# Substitutions in a minibinder against a Paracoccaceae RNA-binding protein

The target is an RNA-binding protein from Paracoccaceae.

Target sequence: MAETPEPQALRLDKWLFHIRAFKTRGLAAARIEGGGVRVNGQPVRKPGRSIRPGDQITLSAKGQLRALRVIGLGVRRGPASEAQALYEDLDEG

Starting binder sequence: DEKEEKKKMIKEKLKELRILLKRGEDEKMVKLMVEAFLIINEVGDEEGFKELMKIVKKFRKRIKEQQ

The two are predicted to dock like this:
């Protein structure tokens, strides 16, 4: 359990779905392709971009601009409490 | 010269955001932040991105103080 508590990397679109930023993975992918997401300060348009714990994500979602740090990748889209454990809101990025 | 026009739009939106921040018009700020972010990413205006995030930081600090 402690040796492999999380995957090493996950697709950006899947992670955004896991954290409940979007209702579907397809909506997450569309937002990425449309230019609404940055990873570690750089624009990303490929939904399959790999992200890892420690990465900083800036995104537009639900009519808001959010800056997040990846805490965990998750194994599924779970309930809200599980999703909230996967990221940390950044006050200043 | 589409890129230069959009860079001017970004500067105008950032100027308006600074005004809205002082006035405390949170709903207008949220919408304008998203608009600026999308145009910034479209043209790759990295200086605009840095300025936007300074504004976002101040906005989030103010919202936190209201709690």

All structures and binding effects here are computed, and none has been tested experimentally.

## Phe37Met and Glu46His

The affinity prediction for Phe37Met with Glu46His is a steep decline from the parent sequence, which is replaced only when a variant improves on it. Binder Phe37, on helix 2, lies against target Gly36, Arg38, Thr58, Leu59, Ser60 and Leu65, while binder Glu46, on helix 3, forms a salt bridge with that arginine. The variant has no reliable placement, and either substitution could be responsible.

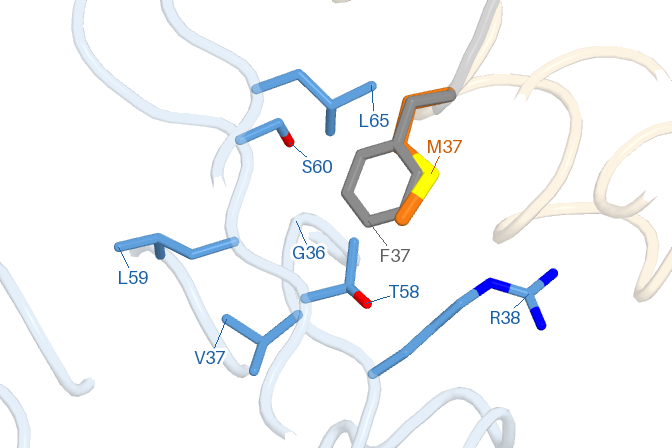
Phe37Met, with the old side chain gray, the new one orange, and target residues including Arg38, Thr58 and Leu65 blue. Here and below, any dashes link polar atoms that lie close in one sampled model; only those that persist from model to model count as bonds in the text.

## Phe37Tyr, Glu46Arg and Met53Ile

Carrying these substitutions, the binder is impaired in predicted binding. Tyr37 keeps most of the ring's contacts and hydrogen-bonds to the backbone of target Gly36. However, Arg46 loses the salt bridge, and Ile53 only grazes target Thr58 and Ala67. New contacts elsewhere, including binder Met33 against target Leu65, apparently do not compensate.

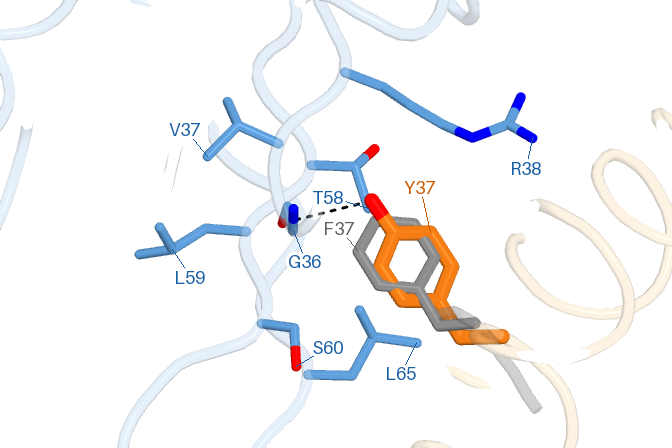
Phe37Tyr beside target Gly36, Arg38, Thr58 and Leu65.

## Phe49Leu

In silico, Phe49Leu should sharply lower affinity. The original ring, on helix 3, rests against target Arg38, and with leucine no convincing complex forms. A flat aromatic face probably suits arginine better than a smaller, branched side chain.

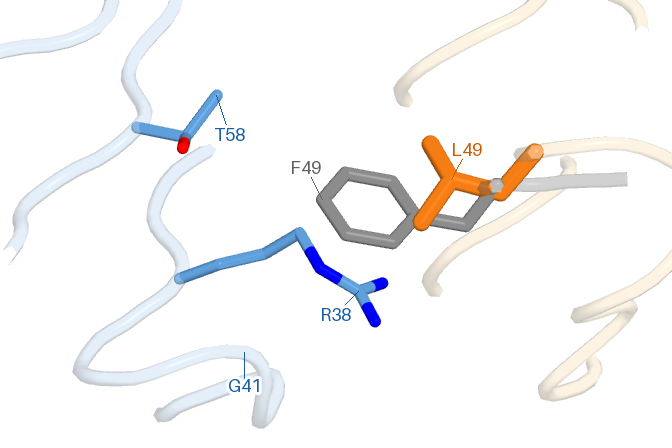
Phe49Leu near target Arg38, Gly41 and Thr58.

## Lys57Ala and Arg60His

This form is predicted to perform on a par with the parent sequence and is not kept. Binder Lys57 has no stable contact to lose. Position 60 trades a hydrogen bond to the backbone of target Leu90 for a hydrogen bond and packing with target Asp91, plausibly an even exchange.

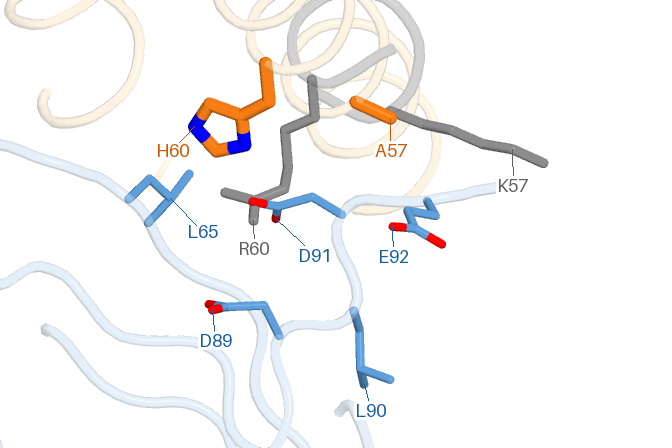
Arg60His and Lys57Ala near target Leu90, Asp91 and Glu92.

## Val34Tyr and Ile40Tyr

These helix 2 substitutions seem to diminish modeled affinity greatly. Binder Val34 sits against target Gln64 and Leu65, while Ile40 merely brushes target Arg38. The variant cannot be placed with confidence, perhaps because one or both tyrosines are too bulky.

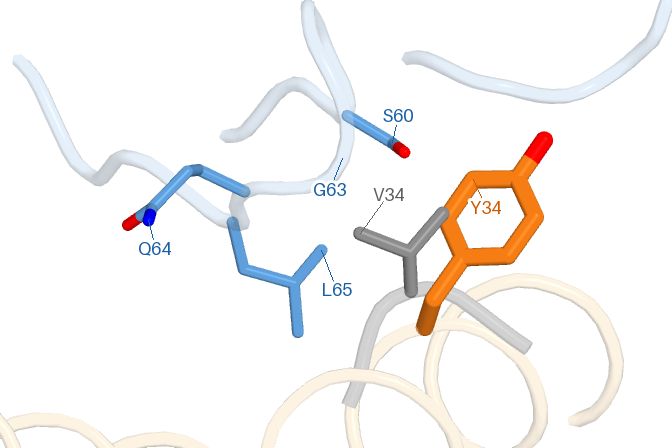
Val34Tyr beside target Ser60, Gln64 and Leu65.

## Ile40Val, Glu42Gln and Phe49Met

The affinity forecast for this trio is a large decline from the parent sequence, and no dependable binding mode emerges. Binder positions 40 and 42 hardly reach the target, so suspicion falls on losing the Phe49 ring beside target Arg38, although this variant does not isolate it.

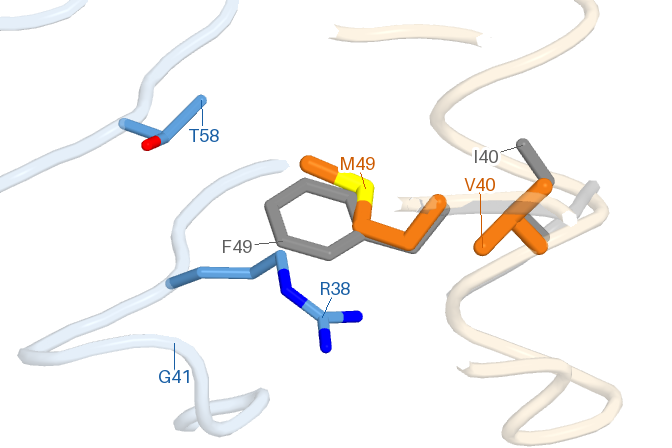
Phe49Met and Ile40Val near target Arg38, Gly41 and Thr58.

## Lys22Ala, Val30Arg and Glu46Asp

With these substitutions, predicted binding is essentially unchanged, and the parent sequence stays. Position 22, on helix 1, has no lasting contact, and Arg30 lies against target Gln64 as valine does. Asp46 preserves the salt bridge to target Arg38, so a shorter side chain can still reach.

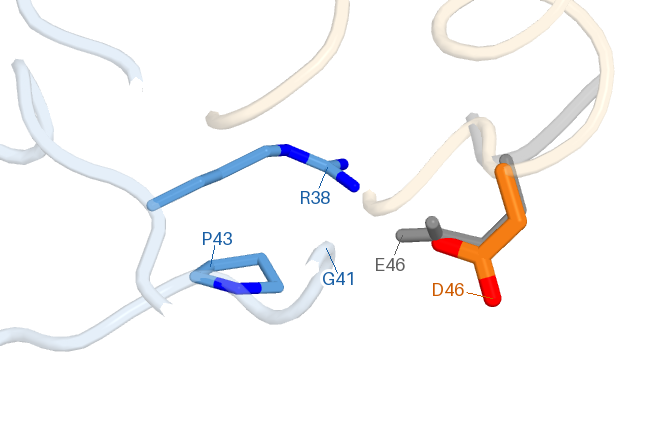
Glu46Asp beside target Arg38, Gly41 and Pro43.

## Glu46Ile

By computation, Glu46Ile should lower affinity severely. The salt bridge to target Arg38 is gone, and the binder's placement becomes uncertain. Isoleucine offers neither charge nor a side-chain hydrogen bond, suggesting that the arginine needs a polar partner here.

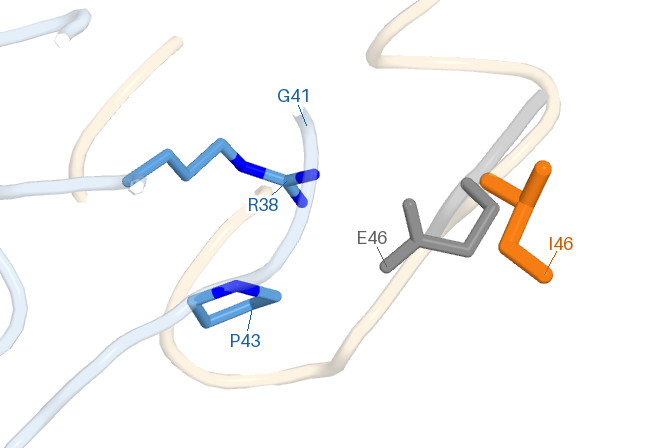
Glu46Ile overlaid on the parent's pose near target Arg38, Gly41 and Pro43.

## Asn41Met

The Asn41Met form is expected to perform far worse than the parent sequence. From helix 2, Asn41 hydrogen-bonds to target Arg38 and the backbone of target Gly35. Methionine cannot reproduce the amide's bonds, which may explain why no credible complex results.

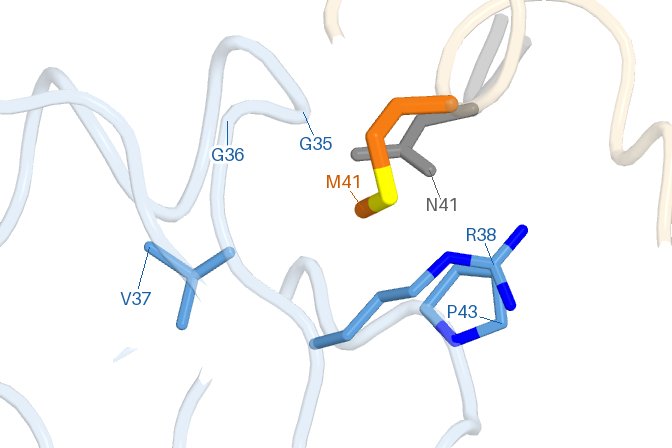
Asn41Met beside target Gly35, Gly36 and Arg38.

## Val34His and Phe37Glu

This pair seems to diminish computed affinity drastically, leaving the bound arrangement undefined. Both original side chains make nonpolar contact with target Leu65. Burying polar replacements, especially a charged glutamate, is probably costly, though the two effects cannot be separated.

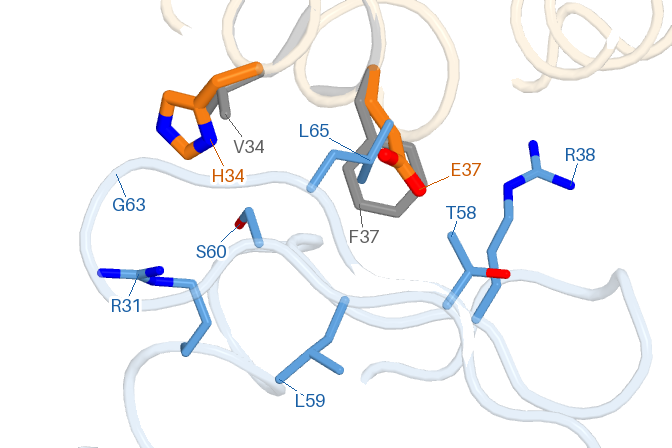
Phe37Glu and Val34His overlaid on the parent's pose near target Arg38, Ser60 and Leu65.

## Met53Asn

The affinity estimate for Met53Asn is a decline from the parent sequence. Methionine reaches from helix 3 to target Thr58, whereas asparagine holds no stable contact, likely being too short or too polar. A new contact between binder Asn41 and target Pro43 does not make up the difference.

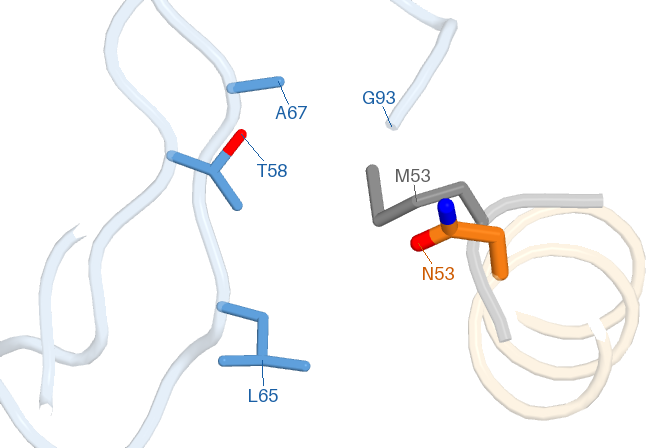
Met53Asn near target Thr58, Leu65 and Ala67.

## Met9Glu

Carrying Met9Glu, the binder is about unchanged in modeled binding, and the substitution is dropped. Neither side chain at this helix 1 position engages the target, consistent with the neutral result.

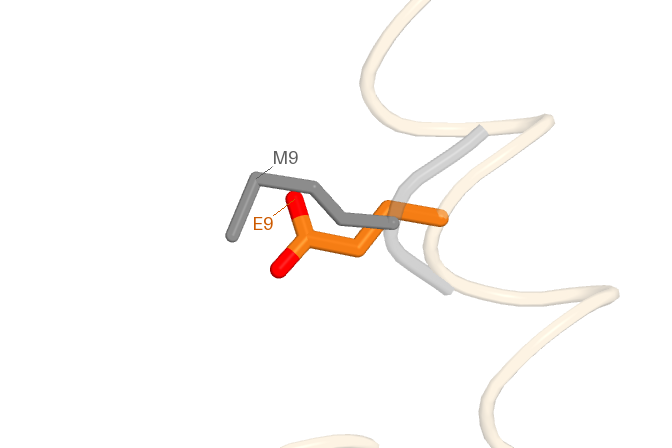
Met9Glu, with no target residue close enough to be drawn.

## Ile40Gln and Glu46Tyr

In silico, these substitutions should lower affinity greatly, and the variant finds no trustworthy fit. Binder Ile40 only skims target Arg38, so exchanging the salt-bridging Glu46 for a bulky ring is the likelier cause.

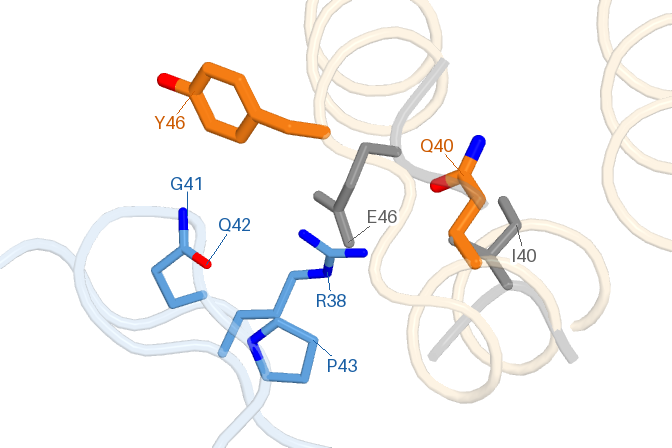
Glu46Tyr and Ile40Gln near target Arg38, Gln42 and Pro43.

## Leu38Phe

The Leu38Phe form is predicted to perform better than the parent sequence and replaces it. Leucine, on helix 2, scarcely reaches target Gly35, Gly36 and Ser60. Phenylalanine settles against them and also meets target Arg31. Glycines leave their backbone exposed, and a broad ring plausibly covers that surface better.

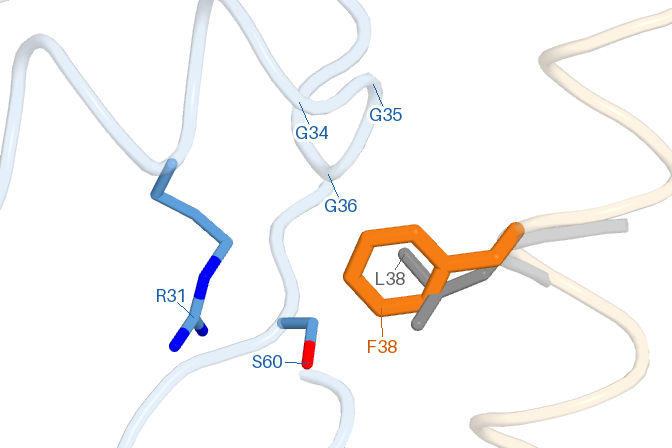
Binder Leu38Phe beside target Arg31, Gly35, Gly36 and Ser60.

## Glu46Asn and Val56His

Together, these substitutions seem to enhance predicted affinity, and both join Phe38 in the parent sequence. Asn46 replaces the salt bridge to target Arg38 with a hydrogen bond, so a negative charge appears dispensable. Further along helix 3, Val56 only brushes target Leu65 and Asp91, whereas His56 presses against both and hydrogen-bonds to the aspartate. Binder Leu52 also gains contact with target Leu65. Neither substitution is tested alone, so the credit belongs to the pair.

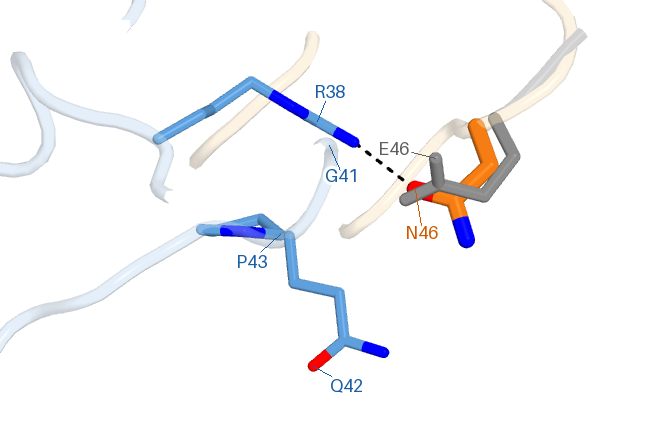
Glu46Asn beside target Arg38, Gly41 and Pro43.

## Phe37Arg and Asn41Lys

The affinity prediction here is a steep decline from the updated parent sequence, with no reliable bound structure. The variant removes Phe37's broad packing and Asn41's hydrogen-bonding amide. It also introduces positive charges near target Arg38, which probably repels them.

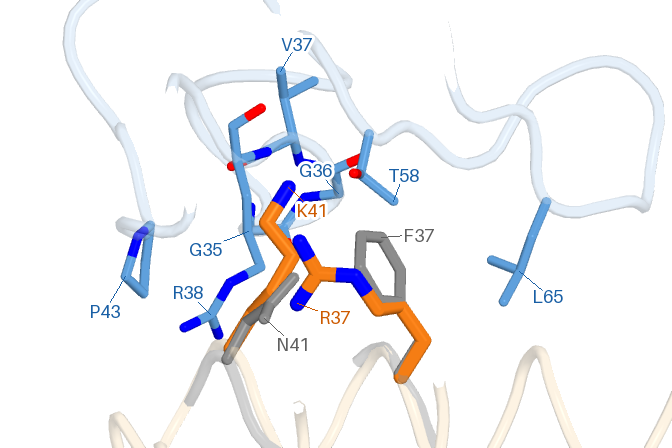
Phe37Arg and Asn41Lys overlaid on the parent's pose near target Gly35, Arg38 and Thr58.

## Phe49Glu and Met53Tyr

With this pair, the binder is severely impaired in computed binding and has no well-defined position. In the parent sequence, Phe49 contacts target Arg38 and joins Met53 against target Thr58. Glutamate could in principle pair with arginine, but the result fits the other losses of the Phe49 ring. Tyrosine's bulk may also contribute.

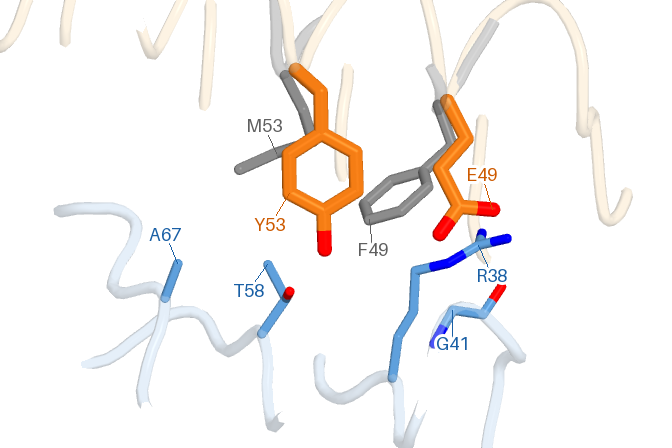
Met53Tyr and Phe49Glu overlaid on the parent's pose near target Arg38, Thr58 and Ala67.

## Asp1Ser, Arg60His and Lys64Arg

In silico, these substitutions should raise affinity, and all are kept. Binder position 1 makes no persistent contact either way, and His60 lies against target Asp91, as Arg60 does in the current parent sequence. Position 64 gives up packing and a backbone hydrogen bond with target Glu92 for contact with target Gly93. These contacts do not explain the gain.

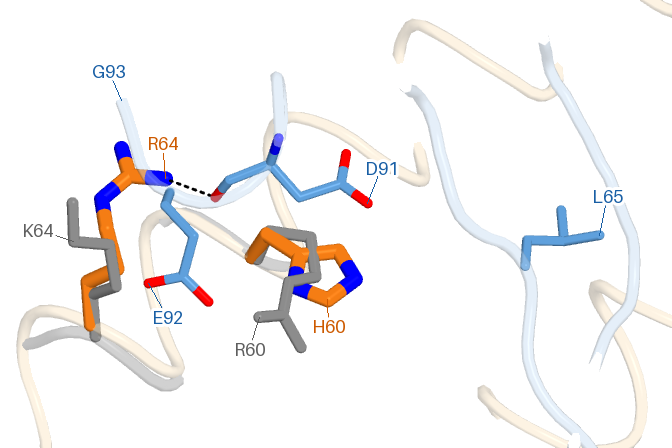
Lys64Arg and Arg60His near target Asp91, Glu92 and Gly93.

## The resulting binder

The best design carries Asp1Ser, Leu38Phe, Glu46Asn, Val56His, Arg60His and Lys64Arg. It is predicted to bind far better than the starting binder, through a confidently modeled interface.

Final sequence: SEKEEKKKMIKEKLKELRILLKRGEDEKMVKLMVEAFFIINEVGDNEGFKELMKIHKKFHKRIREQQ

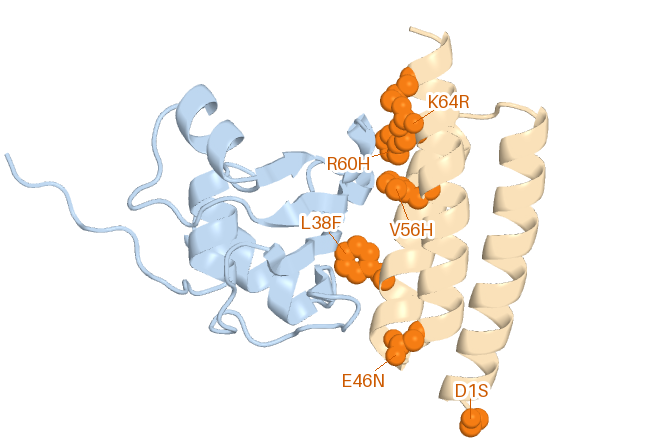
The final complex, with the target pale blue, the binder pale orange and the substituted side chains as orange spheres.

## What the predictions favor

The predictions favor a binder whose helices 2 and 3 surround target Arg38 with aromatic rings and polar partners. Binder Phe37 and Phe49 supply the rings, and Asn41 links the arginine to the target backbone. Binder position 46 suits a compact hydrogen-bond acceptor: glutamate, aspartate or asparagine.

Around this core, they favor binder Phe38 over target Gly35 and Gly36, the only gain traced to a single substitution. Nonpolar Val34, Leu52 and Met53 on the binder cover target Gln64, Leu65 and Thr58, while binder His56 and His60, each adopted in combination, meet target Asp91. Binder positions 9, 22 and 30 appear tolerant.

The models disfavor a nonpolar residue at binder position 41 or 46, loss of the ring at 49, and a short polar residue at 53. Combined variants also caution against a nonaromatic residue at 37, bulk at 34, and positive charge beside target Arg38.